Side-chain swaps in a minibinder against a DUF4440 domain-containing protein

The starting design was a 65-residue minibinder whose two helices lay across the strands and adjoining loops of its target, a DUF4440 domain-containing protein from Pseudomonadota.

Target: MATVVDTLTALNQQFDAAFNSKNTQAIAALYANDAIVMPAPAGQVVKGRQAVADFFGGLIQAGVIEHALTMKEAVVSDTMATQTGDWAAAMVGEDGVKQQFGGNVQVVFQKQADGQWLAVTHIWN

Starting design: MSEEEKKQLESMERRFREVFRRLARLIEEADGDEEKVEVLLAVIEYLAFLFERQYERYEEEEERQ

Predicted complex (target, then binder):
């Protein structure tokens, strides 16, 4: 039987796979219909599954690659969980040199009526 | 602090407030479920950490100017 922490780990891997294959609909499918995403360092709060797809699609189009989530801590219950950790990504600059980026991330997940865990808030710095 | 910097800080505060309101509704919906409340309290604690980190980056940028 998979633990909630095992489920969160798999969800991180699914996000990374979807982002890195440029599949914005697969990204959006990981979020609740009423999810809220707060981008950094600026930008409007992103609300809803389609807006999430559009937002991450914009990052992919801008050249963000090699996205990776690393969980450091989780606090869990049967139906709700939060994870905190690090995000990483890269971008190739105009000089052709790859630049690495990263920061702190928090995602809150809620188990849906059908048993699927979806992200309800996602914030990074 | 310049007017532009003040507006950026105000925008950051508004964005965090929107997320906090969503979390406050989740706390209300938890209806005394102690395990859910513990999760949500941990969320709030880390949200404060993220806010402080964003503020620190803003201060570091200001000092370099």
């Amino acid at each position: 039987m998979a633990t909630v922490v095992d489920t969160l780990t798999a969800l991180n891997q699914q996000f990374d796979a979807a982002f890195n294959s440029k599949n914005t609909q697969a990204i959006a499918a990981l979020y609740a219909n009423d999810a809220i995403v707060m981008p950094a360092p600026a930008g409007q709060v992103v609300k809803g599954r389609q807006a999430v797809a559009d937002f991450f699609g914009g990052l992919i189009q801008a050249g963000v690659i090699e996205h990776a989530l690393t969980m450091k801590e989780a606090v869990v219950s049967d139906t709700m969980a939060t994870q905190t950790g690090d995000w990483a990504a890269a971008m190739v600059g105009e000089d052709g040199v790859k630049q690495q980026f990263g920061g702190n991330v928090q995602v809150v997940f809620q188990k849906q009526a059908d048993g699927q865990w979806l992200a309800v808030t996602h914030i990074w710095n | 602090m310049s007017e532009e910097e003040k507006k950026q800080l105000e925008s950051m505060e508004r964005r965090f407030r929107e997320v906090f309101r969503r979390l406050a509704r989740l706390i209300e919906e938890a209806d005394g479920d102690e395990e859910k409340v513990e999760v949500l309290l941990a969320v709030i604690e880390y949200l404060a950490f993220l806010f402080e980190r964003q503020y620190e980056r803003y201060e570091e940028e200001e000092e370099r100017q």

On the binder's first helix, Arg15 hydrogen-bonded to the target loop around Pro41, and Val19 rested on target Met38 and Ile123. The second helix laid Val39, Val43, Tyr46, Leu47 and Leu50 along the strands. All structures and changes in binding were computed, and none was checked by experiment. Below, residues belong to the binder unless marked as the target's, and the baseline is the best design up to that point.

1. Phe16Tyr added a hydroxyl to a first-helix ring that lay against target Met38. Incorporating it was predicted to boost affinity, and it entered the baseline. Tyr16 kept that contact, while Leu50 gained a backbone hydrogen bond to target Asn125, suggesting a small adjustment in seating.

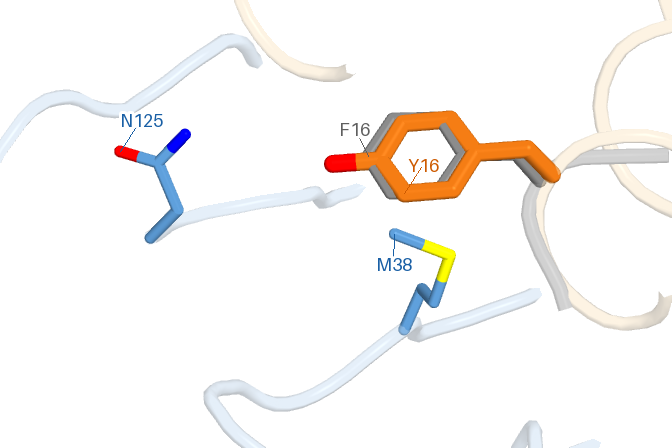
Phe16Tyr beside target Met38 and Asn125, with the old side chain gray, the new one orange and target residues blue. Only one of the repeated predictions is pictured each time, with dashes for its possible hydrogen bonds; some don't hold up in repeat predictions, and the text doesn't count them.

2. Arg22Lys/Val39Arg/Leu47Glu/Leu50Met changed Arg22, beside target Asp34 and Ile36; Val39, in a patch including target Val75, Met80 and Thr82; and two leucines on target Ile123. The predicted call was much weaker binding, and the baseline stood. No reliable pose emerged, plausibly because charges had replaced nonpolar packing residues.

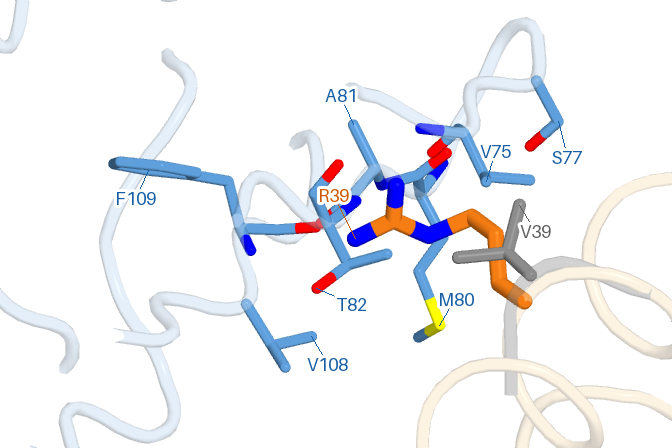
Val39Arg laid onto the earlier pose, near target Val75, Met80 and Thr82.

3. Glu3Pro/Lys7Arg/Lys36Gly/Arg53Lys altered two residues without steady contacts, along with Lys36 on target Met80 and Arg53, which grazed target Asn125. Against the baseline, binding was predicted to be about unchanged, and the swaps were not kept. Gly36 only brushed the target and Lys53 lost touch, but Asp33 gained a possibly compensating hydrogen bond to target Thr79.

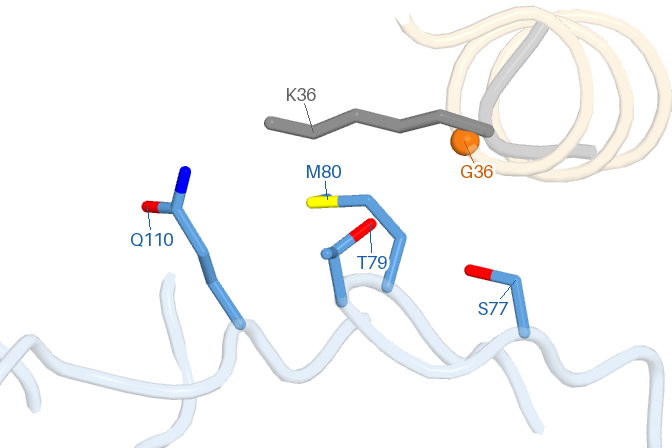
Lys36Gly near target Ser77, Thr79 and Met80.

4. Val39His replaced the second-helix valine nestled among target Val75, Val76, Met80, Ala81 and Thr82. Incorporating it was predicted to reduce affinity sharply, and it was dropped. The binder could not be placed with confidence, suggesting that this largely nonpolar patch could not accommodate a bigger, polar ring.

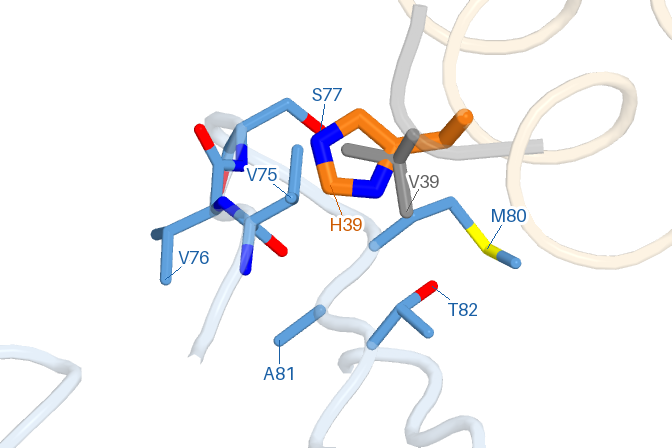
Val39His among target Val75, Val76, Met80, Ala81 and Thr82.

5. Phe20Gly/Val43Ala removed a first-helix ring with no steady target contact and shortened a valine on target Thr82 and Val108. The predicted call was much stronger binding, and both swaps were carried forward. Ala43 left target Val108 but retained target Thr82 and the backbone hydrogen bond to target Gln106; Gly20 made no steady contact. Less bulk may have let the helices settle better, although neither swap was tested alone.

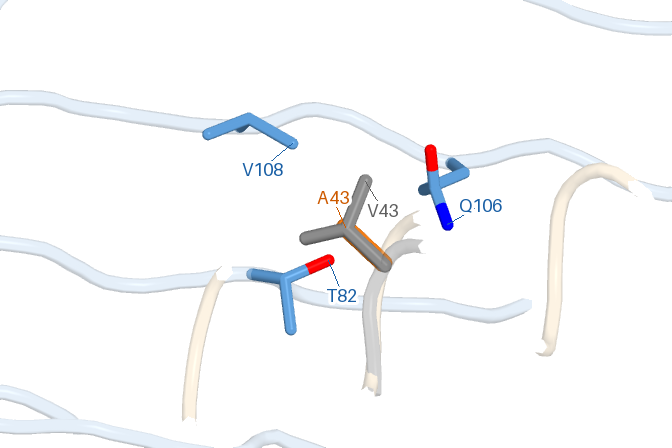
Val43Ala beside target Thr82, Gln106 and Val108.

6. Val19Trp/Glu35Leu/Gln54Asn changed a valine on target Met38 and Ile123, a glutamate near the like-charged target Asp78, and a glutamine hydrogen-bonded to the backbone of target Pro41. Against the baseline, this was predicted to be a far poorer binder, and it was discarded. No dependable pose was found. Crowding by tryptophan may have outweighed any relief of charge repulsion.

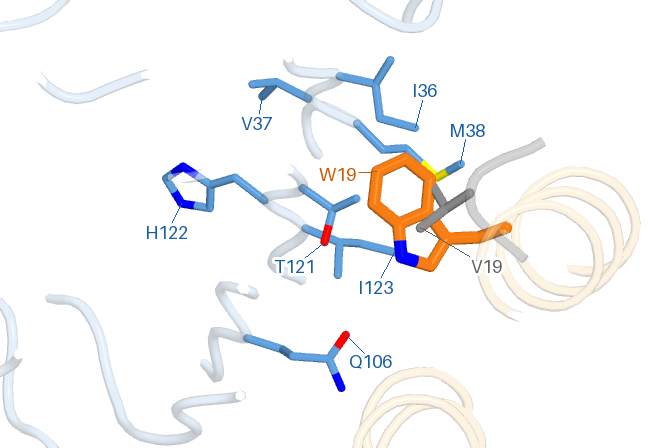
Val19Trp near target Met38, Thr121 and Ile123.

7. Tyr16Arg/Glu18Asn/Arg57Val replaced the ring on target Met38, a glutamate touching target Val45 and salt-bridged to target Lys47, and an arginine skimming target Asn125. Incorporating these swaps was predicted to cut affinity greatly, so none was kept. Arg16 and Val57 had no steady partners, Asn18 only grazed target Ile36, and Leu50 and Gln54 lost their hydrogen bonds. New contacts from Ser11, Arg15 and Val19 apparently could not compensate.

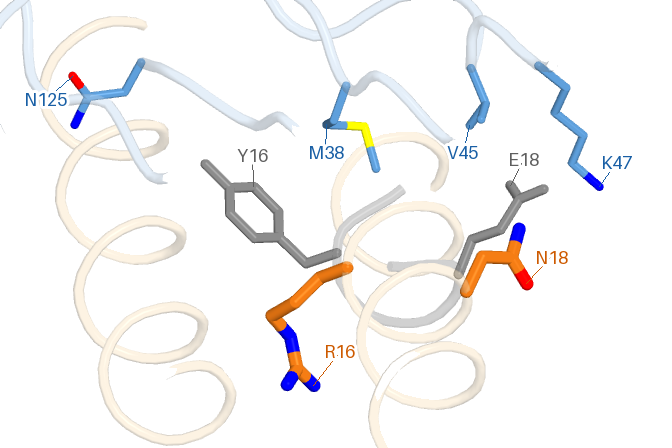
Glu18Asn and Tyr16Arg with target Met38, Val45, Lys47 and Asn125.

8. Glu18Ile/Lys36Gly/Phe49Trp/Glu59Val changed the same salt-bridging glutamate, the lysine on target Met80, a ring just reaching target Asn104, and the noncontacting Glu59. The predicted call was enhanced binding, and all four joined the baseline. Ile18 kept target Val45 without the salt bridge, and Trp49 settled against target Asn104. Val19 reached target Thr121, Leu23 reached target Val108, and Asp33 again bonded to target Thr79, though Leu50 lost its packing against target Asn125. Broader packing probably helped, but no single swap could be credited.

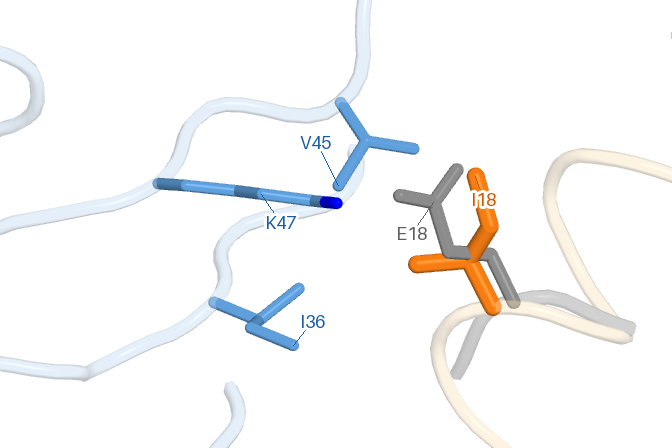
Glu18Ile beside target Ile36, Val45 and Lys47.

9. Arg22Leu/Val39Asn replaced an arginine salt-bridged to target Asp34 and the valine in the target's Val75 patch. The pair was predicted to leave a much poorer binder than the baseline and was set aside. Leu22 still touched target Ile36 and Thr121, while Asn39 hydrogen-bonded to target Thr82 and the backbone of target Val75 and Met80. These bonds probably did not repay the lost salt bridge and reduced packing around position 39.

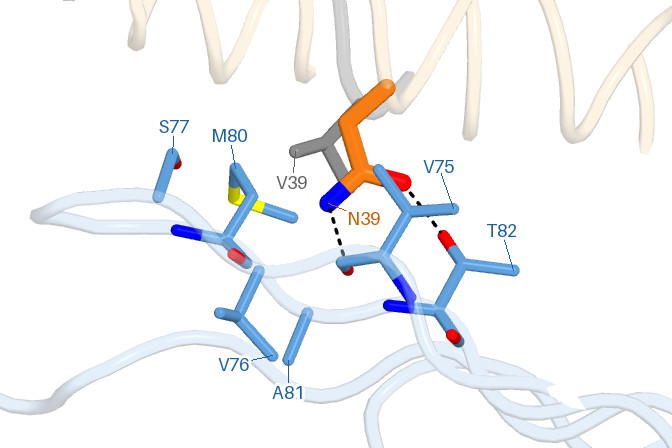
Val39Asn among target Val75, Met80, Ala81 and Thr82.

10. Arg15Ile/Arg53Ser exchanged one arginine bonded to the backbone of target Pro39 and Pro41 and another that brushed target Asn104. Incorporating them was predicted to reduce affinity, and the baseline held. Ser53 bonded to target Asn125, and Ile15 lay against target Met38 and Gly43. The likely cost was that an isoleucine side chain cannot donate hydrogen bonds to the loop's carbonyls.

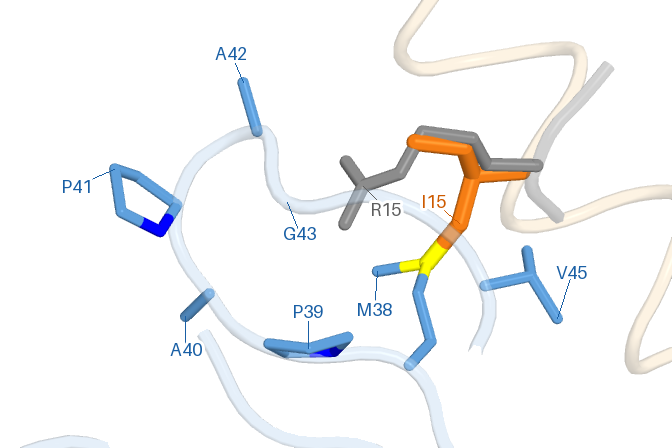
Arg15Ile beside target Met38, Pro39, Pro41 and Gly43.

11. Arg15His/Gly36Lys/Val39Tyr/Ala43Tyr altered the loop-binding arginine, a glycine grazing target Met80, and two small residues on target Thr82. The predicted call was greatly reduced binding, and the variant was dropped. Its placement was uncertain; two tyrosines in snug positions may have pushed the second helix off the strands.

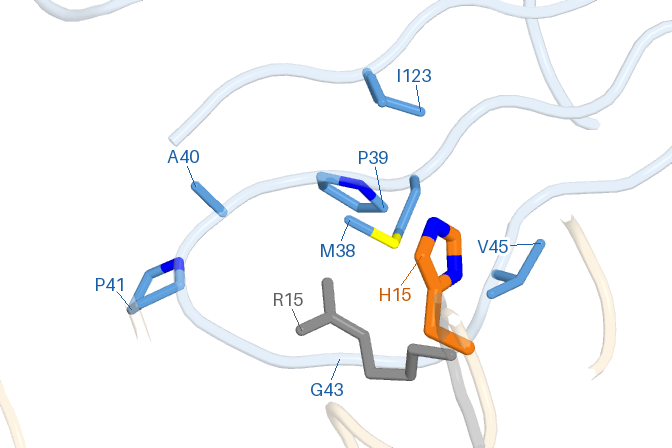
Arg15His laid onto the earlier pose, near target Met38, Pro39 and Pro41.

12. Glu13Tyr/Arg17Ala/Glu52Gln changed three residues lacking steady target contacts. Against the baseline, predicted binding was essentially the same, and the swaps were not adopted. The new side chains also stayed clear of the target. Tyr16 gained a hydrogen bond to target Asn125 and Leu26 met target Val120, to no evident benefit.

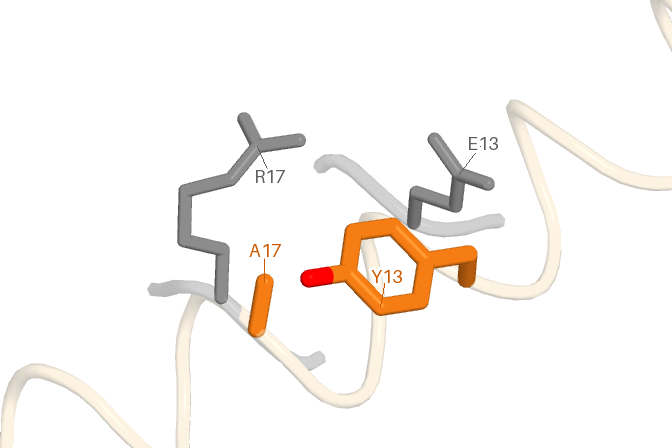
Glu13Tyr and Arg17Ala, with no target residue close enough to draw.

13. Tyr16Phe/Asp33His/Leu50Met changed the ring on target Met38, the loop aspartate bonded to target Thr79, and a leucine on target Asn104 and Ile123. Incorporating them was predicted to lower affinity steeply, and none was retained. Phe16 stayed on target Met38, but His33 lost contact, and Met50 shifted to target Ile123, Trp124 and Asn125 without its backbone hydrogen bond. The missing polar contacts may explain the decline.

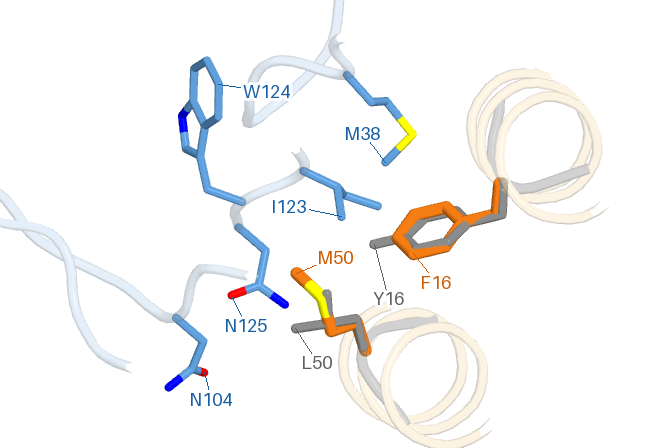
Leu50Met and Tyr16Phe with target Met38, Asn104, Ile123, Trp124 and Asn125.

14. Tyr16Phe/Ile18Glu/Gly20Phe/Ala43Val restored starting residues at the noncontacting position 20 and at sites touching target Met38, Val45 and Thr82. The predicted call was far weaker binding, leaving the baseline in place. Glu18 regained its salt bridge and Val43 regained target Val108, but the bond to target Gln106 disappeared, as did some packing by Val19, Arg22 and Leu23. The restored bulk may have propped the first helix away from the strands.

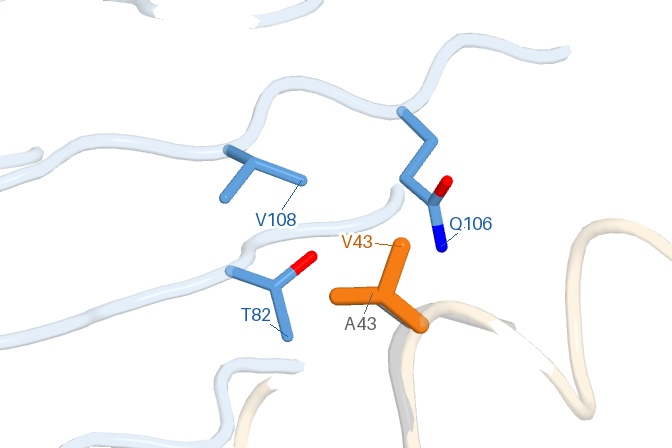
Ala43Val beside target Thr82, Gln106 and Val108.

15. Tyr16Val/Glu35Gln/Arg53Leu/Arg57Lys replaced the ring on target Met38, residues lightly touching target Ser77 and Asn104, and an arginine bonded to target Asn125. This was predicted to leave a poorer binder than the baseline and was not kept. Leu53 rested on target Asn104, but Val16 only skimmed target Ile123, and positions 50 and 57 lost their hydrogen bonds. Shorter side chains at 16 and 57 plausibly loosened this end of the interface.

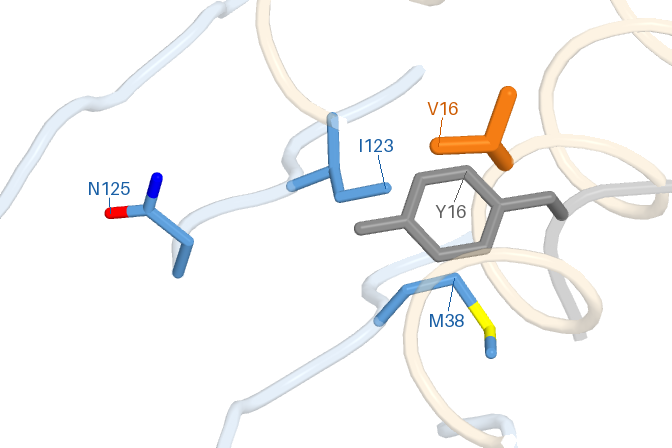
Tyr16Val near target Met38, Ile123 and Asn125.

16. Glu4Arg/Glu13Tyr/Glu38Ala replaced three glutamates with no steady target contacts. Incorporating the swaps was predicted to boost affinity, and the variant became the baseline. The new residues likewise stayed off the target, while Tyr46 gained packing on target Glu73, Thr82 and Gln83, and Arg15 lost target Ala42. Reduced negative charge may have helped, but contacts at the swapped sites offered no explanation.

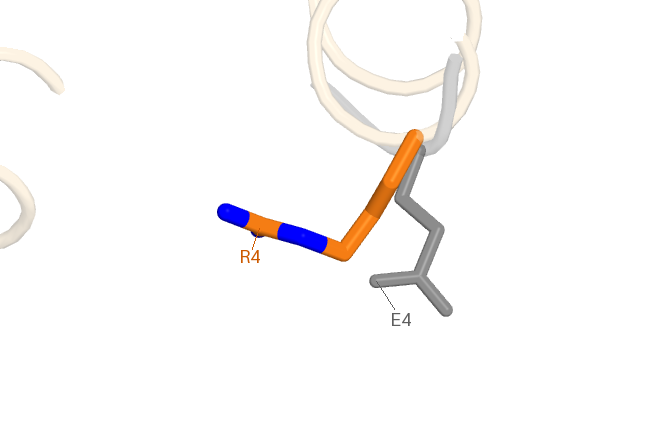
Glu4Arg with the old binder laid onto the new pose and no target residue close enough to draw.

17. Leu47Tyr replaced a second-helix leucine lying on target Ile123. The predicted call was a large loss of binding, and leucine stayed. Tyr47 still touched target Ile123, but Tyr16 no longer did, and Arg15 traded backbone bonds with target Met38 and Trp124 for contacts around target Gly43. The larger ring probably displaced its neighbors.

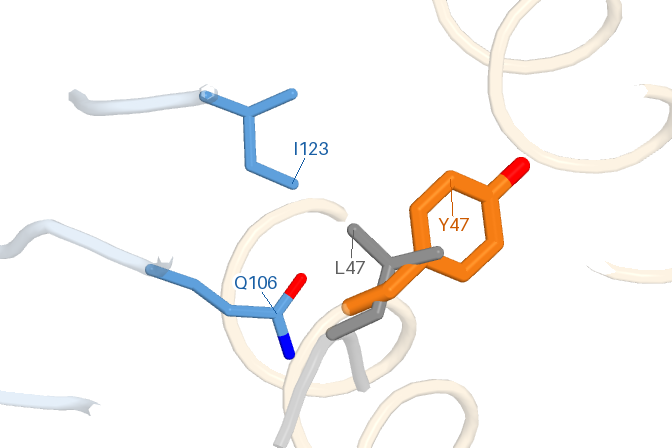
Leu47Tyr beside target Gln106 and Ile123.

Variant 16 was the best overall and was predicted to bind far better than the start. It carried Glu4Arg/Glu13Tyr/Phe16Tyr/Glu18Ile/Phe20Gly/Lys36Gly/Glu38Ala/Val43Ala/Phe49Trp/Glu59Val.

Final design: MSEREKKQLESMYRRYRIVGRRLARLIEEADGDEEGVAVLLAAIEYLAWLFERQYERYVEEEERQ

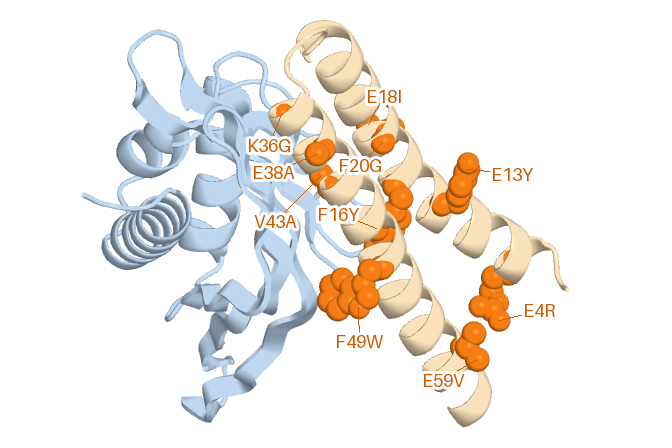
The final complex, with the target pale blue, the binder pale orange and side chains that differ from the start as orange spheres.

For this target, the predictions favored compact nonpolar side chains on the strands, bordered by hydrogen bonds. The center rested on Val19, Leu47 and Leu50 around target Ile123, Val39 in the target's Val75 patch, and the broad ring of Tyr46, with small residues favored jointly at 20 and 43. At the edges, the predictions favored tyrosine at 16 and, on evidence from combined swaps, arginine at 15 for the target loop's backbone, arginine at 22 near target Asp34, aspartate at 33 for target Thr79, and packing by Ile18 and Trp49. They argued most directly against histidine at 39 and tyrosine at 47, and more tentatively against bulk at 19 or 43, other large or polar residues at 39, charge at 47, methionine at 50, and loss of the ring at 16.